Researcher: The target is a peptidase S24/S26A/S26B/S26C domain-containing protein.

Target sequence: MTQAKRIIPIQPQGVDPELDACSSAEPFALMVLGDSMEPEFIEGEIILIEPEGLATDGSFVLARLNDEWIFRQLVKHGAGWRLQALNAAYPAADISDLDAVKGVIIQKSKPGRRKATKRYVD

Starting minibinder: SEELREKRRLVREFIRRAIRELRRRARELGFSEEQFRAVLFMLEQHIRHIPEDMPEMSPEELEEYMEEVLQIILHNMEKHPELMDLKIEYYKRQ

Structure prediction before any mutation:
Amino acid sequence: MTQAKRIIPIQPQGVDPELDACSSAEPFALMVLGDSMEPEFIEGEIILIEPEGLATDGSFVLARLNDEWIFRQLVKHGAGWRLQALNAAYPAADISDLDAVKGVIIQKSKPGRRKATKRYVD
Amino acid sequence: SEELREKRRLVREFIRRAIRELRRRARELGFSEEQFRAVLFMLEQHIRHIPEDMPEMSPEELEEYMEEVLQIILHNMEKHPELMDLKIEYYKRQ
């Protein structure tokens, strides 16, 4: 029924010359697989994940849930949180805390079109 | 065309080199066979999308893209080995 997502290479400039890769927690890139986060994230696009990013209401996140990697939007829900897909065909999952969240998507790009970068977090 | 034939050759040569380098690095990091299958899956997914973009890329752009793919995978192997498993939502639908 549902599909997962994948993940973006960063451009070397997107990791930025102002950050020494040896001196900071490094973002990492994965390719979006599947259609769970359409229309915003399309399979084959590359997302950049900050493992120590602050996840807040509305953040796009990489999560490990039920022993599986998933890509979702994190939203405040009741006293806890909900991991929801942007594609309504995918079921949401309620979580009581953020332990499942393993990183925040900070940008995306398309392979071969590095100028088409979109940032989600400054 | 001659340019398309050149690009296809570049992809084949890249795939061979990438598998060799990823295998070497997996051995250095002590990866299991299952972890290495996940590494190869990640390479496959990146390569699978190359044909969609290849006509719009110069040979030089294609080489740069392919090298970036290899560096992404090598980085993830070293810094995020927990990503090297096949328990990803996408796989379970096959």

Modeller: However plausible they seem, the structures and binding effects here are all predictions, not measurements.

Researcher: Does H80K, in a binder loop, improve binding, or is it a liability?

Modeller: It's a predicted liability, so the starting design remains our template. Both histidine and lysine lie against the target's F28. I infer that a flat ring suits that aromatic neighbour better than a flexible, charged chain does.

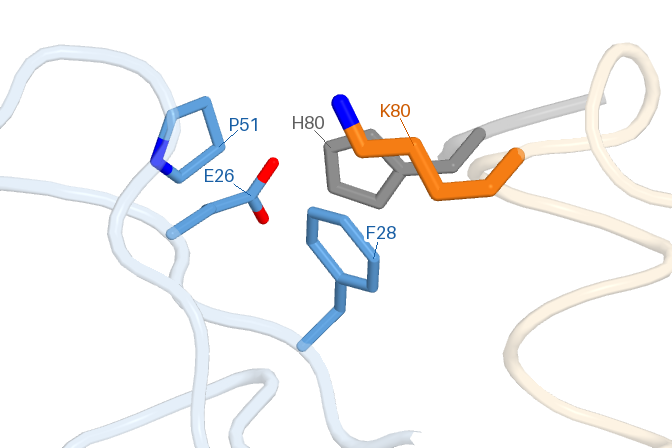
H80K near target E26, F28 and P51, with the old side chain gray, the new one orange and target residues blue. Only one of the repeated predictions is pictured each time, with dashes for its possible hydrogen bonds; the description keeps to bonds found in a majority of the models.

Researcher: Before I order E89H, in helix 4, does it hurt binding?

Modeller: Yes, predicted binding suffers badly. Binder E89 forms a salt bridge with target R72, pairs backbones with target W69, and rests on the target's E68, I70 and Y90. With histidine, no reliable binding arrangement emerges. Removing the negative charge opposite R72 is a likely cause.

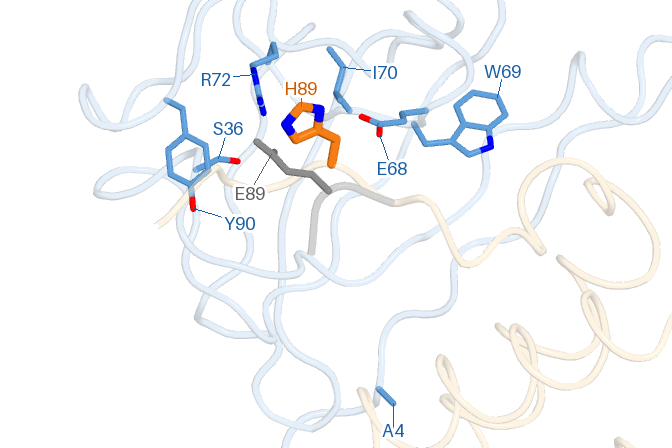
E89H among target E68, W69, I70, R72 and Y90.

Researcher: Would swapping the template for R48H, in helix 2, improve our hit?

Modeller: No, it's a large predicted setback. Binder R48 makes a salt bridge to target E43, while the variant cannot be placed with confidence. Histidine is shorter and mostly uncharged, so it is probably a poor partner for that acid.

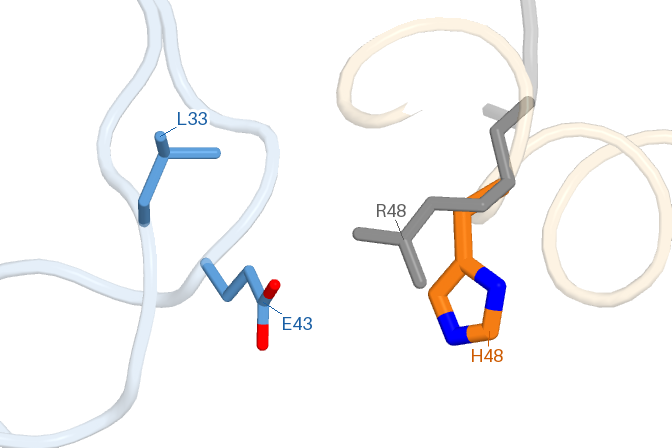
R48H beside target L33 and E43.

Researcher: How does I72M/H80L compare with the template in affinity?

Modeller: It is predicted to fall far short. In the template, I72 on helix 3 sits against target A29, and H80 against target F28, both on one strand. The variant has no dependable fit. Losing the histidine ring may matter again, but I can't separate that from the methionine's effect.

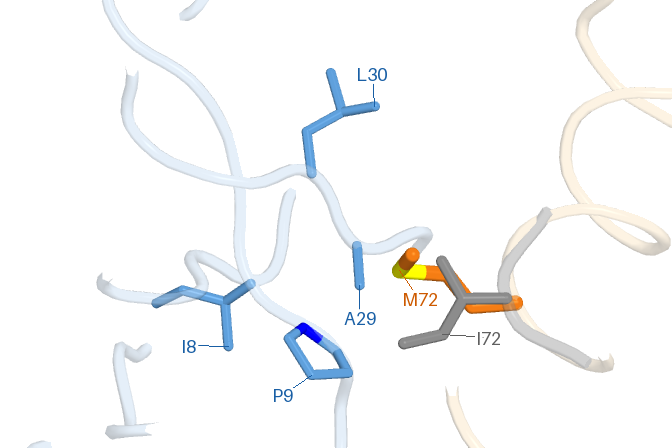
I72M with target I8, P9, A29 and L30.

Researcher: What does the binder edit pair E68L/R93S do to the strength of the complex?

Modeller: It greatly weakens the modelled complex. Binder E68, in helix 3, only grazes target R114, and binder R93, in helix 4, only grazes target D35. Each edit removes a complementary charge, but such faint contacts hardly explain why the variant's placement becomes uncertain.

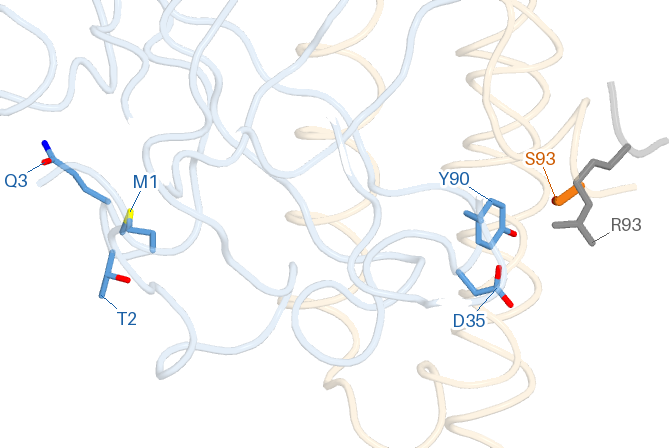
R93S near target Q3, D35 and Y90.

Researcher: Is K87L, in the loop before helix 4, an improvement or a liability?

Modeller: A severe liability in the prediction. Binder K87 forms a salt bridge with target D67 and a backbone hydrogen bond with target W69. The leucine variant finds no convincing position. Its backbone could in principle make the same bond, which points toward the lost charge.

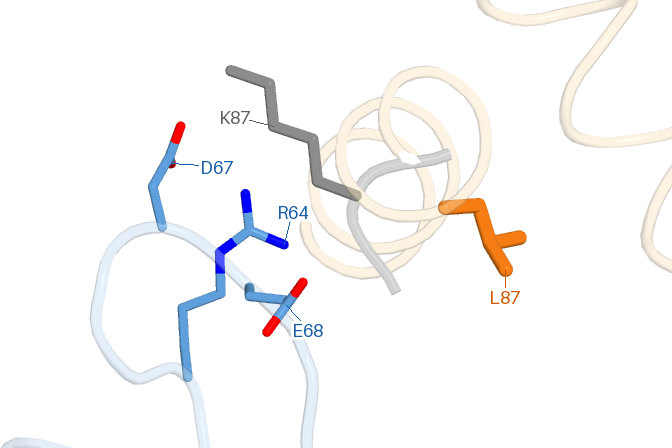
K87L with target R64, D67 and E68.

Researcher: Before E82I goes on the order sheet, does it hurt binding?

Modeller: Yes, computed binding drops sharply. E82, in the same binder loop, leans on target W69, and with isoleucine the complex is no longer well defined. A hydrophobic residue might seem a natural neighbour for tryptophan, but its branched shape may not suit this loop.

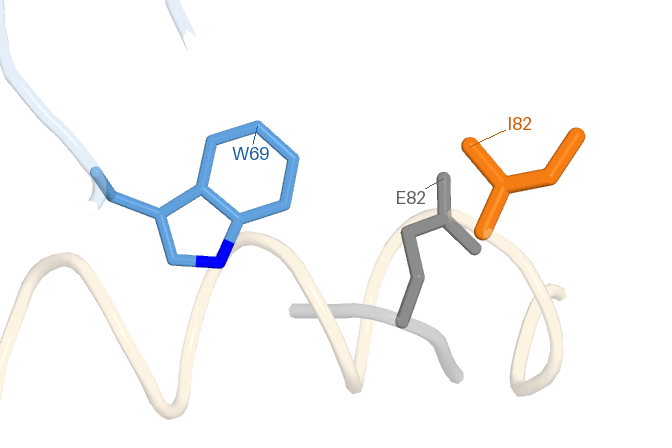
E82I next to target W69.

Researcher: Would moving to R48K improve our hit?

Modeller: Yes, it's a predicted improvement, and it becomes the template. The arginine's salt bridge with target E43 gives way to a glancing lysine contact, the binder shifts, and its R93 settles against target Y90. Unlike histidine, lysine keeps a long, positive side chain here. The benefit may come from the repositioning, since the local contact is lighter.

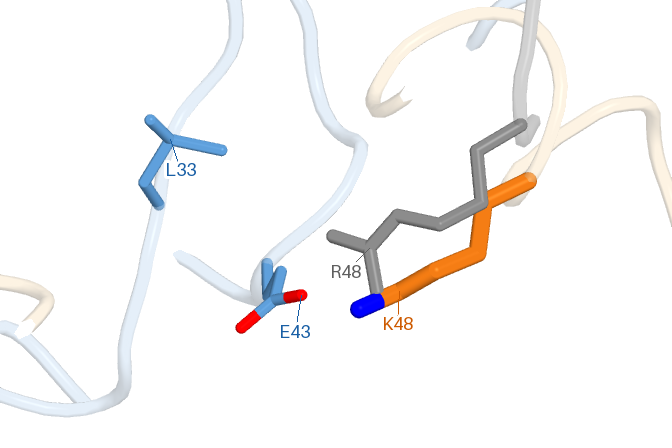
R48K beside target L33 and E43.

Researcher: How does adding M84F compare with this template in affinity?

Modeller: Its expected affinity is far lower. M84, in the binder loop, has no lasting contact with the target, yet phenylalanine leaves the binding arrangement unresolved. The contacts don't explain this, though a rigid ring could disturb the loop's shape.

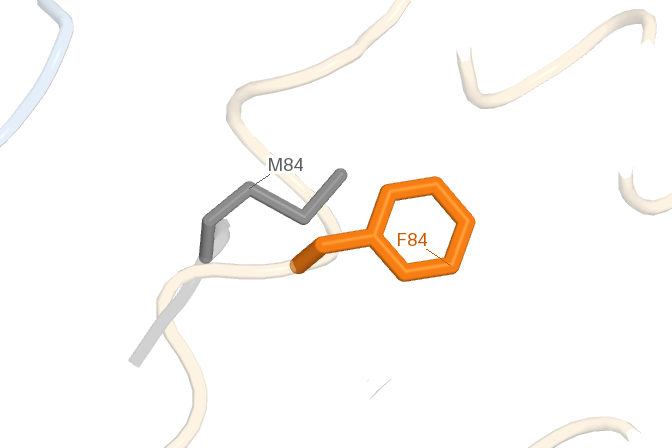
M84F, with no target residue near enough to draw.

Researcher: What does K87I/R93L do to the strength of the complex?

Modeller: It is predicted to weaken it greatly. Binder K87 holds target D67 and W69, despite the like charge of target R64 nearby, while binder R93 lies against target Y90 and hydrogen bonds to it. Neither replacement keeps a steady contact. The binder moves, gaining a bridge from its E89 to target R64 but losing contacts such as its Q45 on target L33. This round can't divide the blame between the edits.

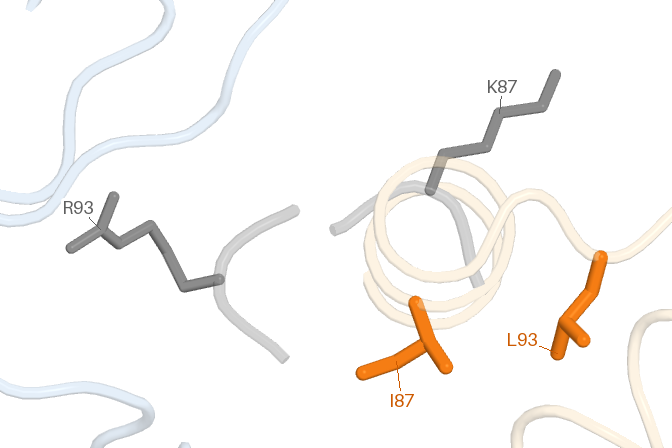
K87I/R93L, with no target residue within drawing range.

Researcher: Does E82K improve binding, or is it a liability?

Modeller: It's a major predicted liability. In this template, E82 both rests on target W69 and hydrogen bonds to it through the binder backbone. Lysine yields no trustworthy arrangement. With isoleucine also faring poorly, glutamate's charge or shape may help organize the loop.

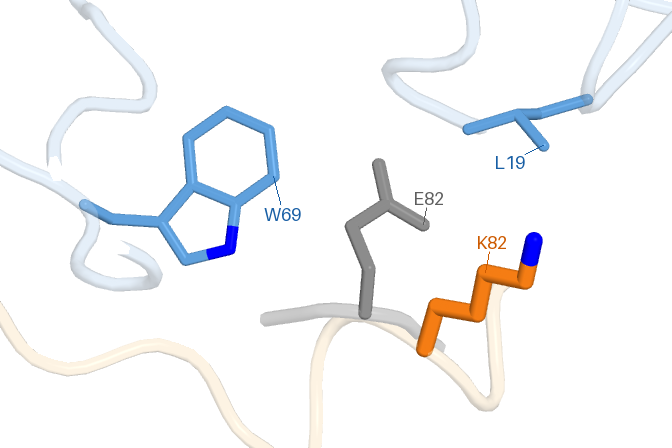
E82K with target L19 and W69.

Researcher: Before I order H80M, tell me, does it hurt binding?

Modeller: Yes, modelled binding suffers heavily. The histidine lies on target F28, whereas the methionine variant has no clear placement. Hydrophobicity alone seems unable to replace the ring, in keeping with the other edits at this position.

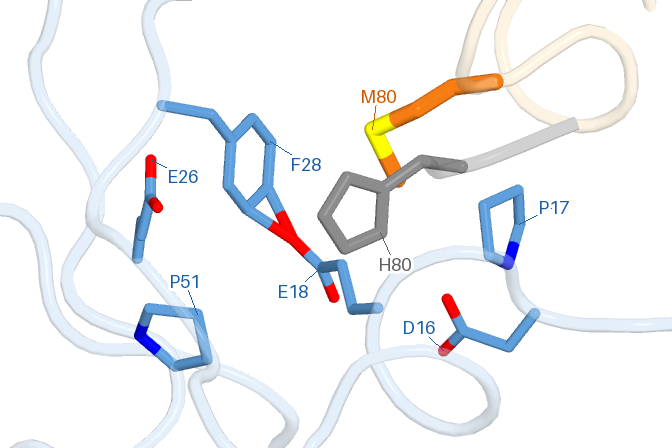
H80M near target E26, F28 and P51.

Researcher: Would swapping the template for K87M improve our hit?

Modeller: No, the prediction is a large setback. Binder residue 87 leaves target D67 and W69 and lands on target F28. The displaced binder gains some contacts, including its I72 on target I46, but its L83 leaves W69 and its D85 loses a salt bridge to target R64. Methionine approximates lysine's length without its charge, suggesting that the charge keeps the loop in register.

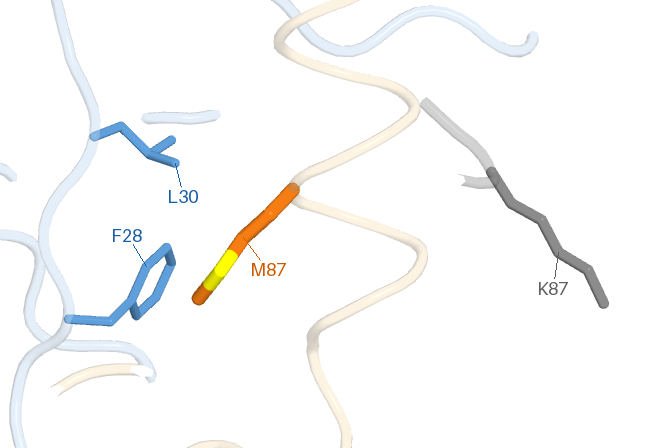
K87M with target F28 and L30.

Researcher: How does K87D compare with the template in affinity?

Modeller: It falls far below it in predicted affinity. Aspartate keeps none of lysine's contacts, plausibly because target D67 repels it. As the binder shifts, its I72 meets target I46, but its H49 comes off target M31 and G44, and its E89 loses the backbone bond to target W69.

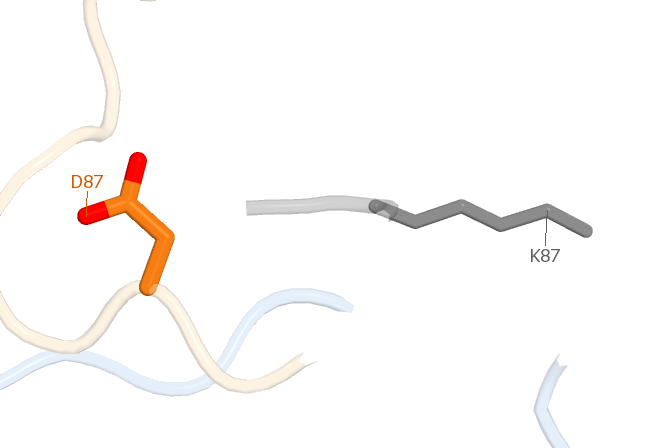
K87D, with no target residue close enough to show.

Researcher: What does E82N do to the strength of the complex?

Modeller: It weakens the computed complex a great deal. Where glutamate engages target W69, asparagine leaves the binder without a credible position. Hydrophobic, positive and neutral polar replacements all fare badly, so I suspect glutamate's length, charge or both matter.

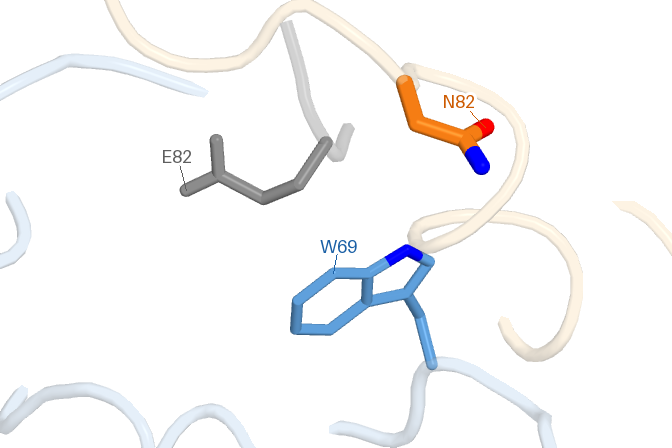
E82N next to target W69.

Researcher: Does M42Q/P51L, both in binder helix 2, improve binding, or is it a liability?

Modeller: It improves predicted binding, and both edits join the template. Binder M42 has no stable contact, while glutamine brushes target I8. Binder P51 skims target P111, while leucine makes no regular contact. The binder shifts, and its H75 gains a hydrogen bond to the backbone of target P27. Replacing proline may steady the helix, but neither edit is tested alone.

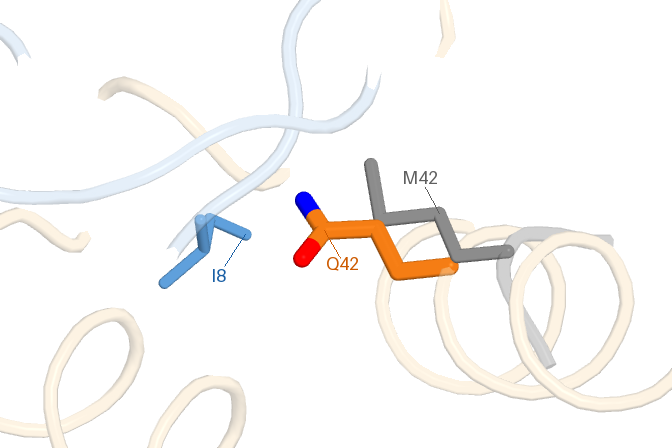
M42Q beside target I8.

Researcher: Before I put Q45M/I88E on the order sheet, does it hurt binding?

Modeller: Yes, binding is expected to suffer. In helix 2, methionine rests on target L33 just as glutamine does. In the loop, glutamate gives up isoleucine's contact with target W69. The binder moves, its K87 and E89 lose their backbone bonds to W69, and E89 leaves target I70. Hydrophobic contact at 88 may support that pairing, although Q45M could contribute to the loss.

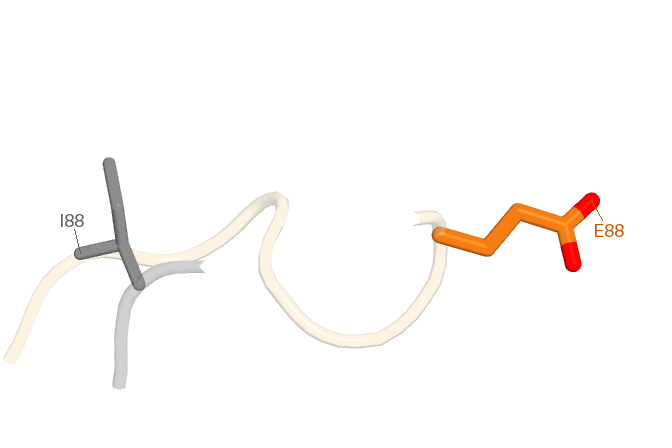
I88E, with no target residue near enough to draw.

Researcher: Would switching to Q71T/E89R improve our hit?

Modeller: No, it's a predicted setback. Binder position 71, in helix 3, has no persistent contact either way. Arginine at 89 keeps the backbone bond to target W69 and bridges to target E68, but gives up the target's R72, I70 and Y90. The shifted binder also links its H80 to the backbone of target S24 and its R93 to target D35. These gains seem not to replace glutamate's contacts, though Q71T may play a part.

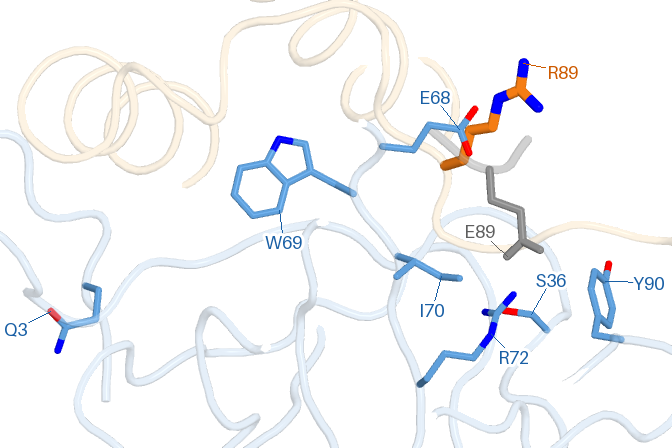
E89R among target E68, W69, I70, R72 and Y90.

Researcher: What does K92R, in helix 4, do to the strength of the complex?

Modeller: It strengthens the modelled complex and enters the template. Lysine has no consistent partner, whereas arginine, with a shift of the binder, lies against target E68 and forms a salt bridge. Its longer reach and broad guanidinium group probably make that acid easier to engage.

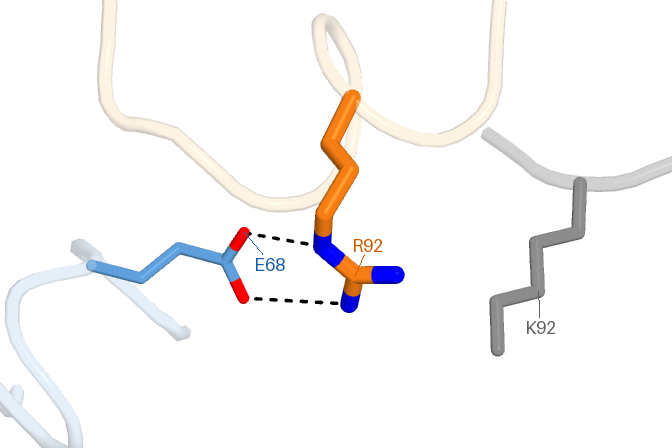
K92R beside target E68.

Researcher: Which design comes out best overall?

Modeller: The one carrying M42Q/R48K/P51L/K92R. It is predicted to bind far better than the starting design, with a confidently modelled interface.

Final sequence: SEELREKRRLVREFIRRAIRELRRRARELGFSEEQFRAVLFQLEQHIKHILEDMPEMSPEELEEYMEEVLQIILHNMEKHPELMDLKIEYYRRQ

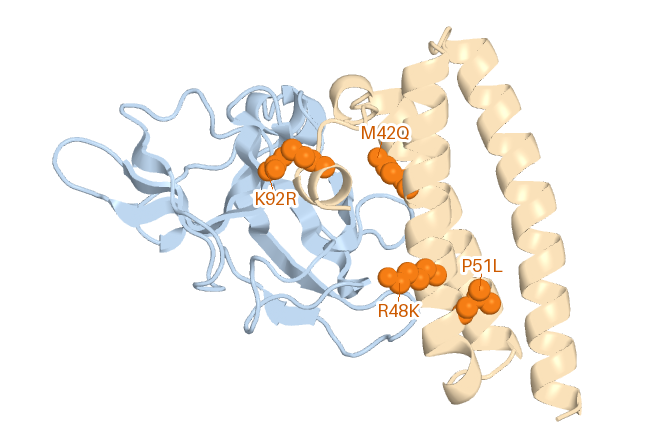
The final complex, with the target pale blue, the binder pale orange and side chains that differ from the start as orange spheres.

Researcher: What does this target want from a binder?

Modeller: The predictions favor backbone pairing from binder K87 and E89 to target W69, with binder E82, L83 and I88 gathered on that tryptophan. Complementary charges surround it: binder D85, K87, E89 and R92 meet target R64, D67, R72 and E68, respectively.

They also favor histidine at binder position 80, against target F28. Nearby, binder H75 and N76 hydrogen bond to the target backbone at P27 and A29, and binder I72 supplies a hydrophobic contact with A29. Binder F41, Q45 and Y90 cover target L33, while binder H46 and H49 cover target M31, though most of these go untested. At binder position 48, lysine does best of the residues tried, and it bridges to target E43 in the final model. Binder Q42 and L51 are supported only as a pair.

The predictions argue against removing the positive charge at binder positions 48 or 87, replacing the glutamates at 82 or 89, exchanging the ring at 80 for a flexible chain, or putting phenylalanine at 84. In particular, every variant that swaps a polar residue in the contact loop for a hydrophobic one is predicted to bind much more weakly.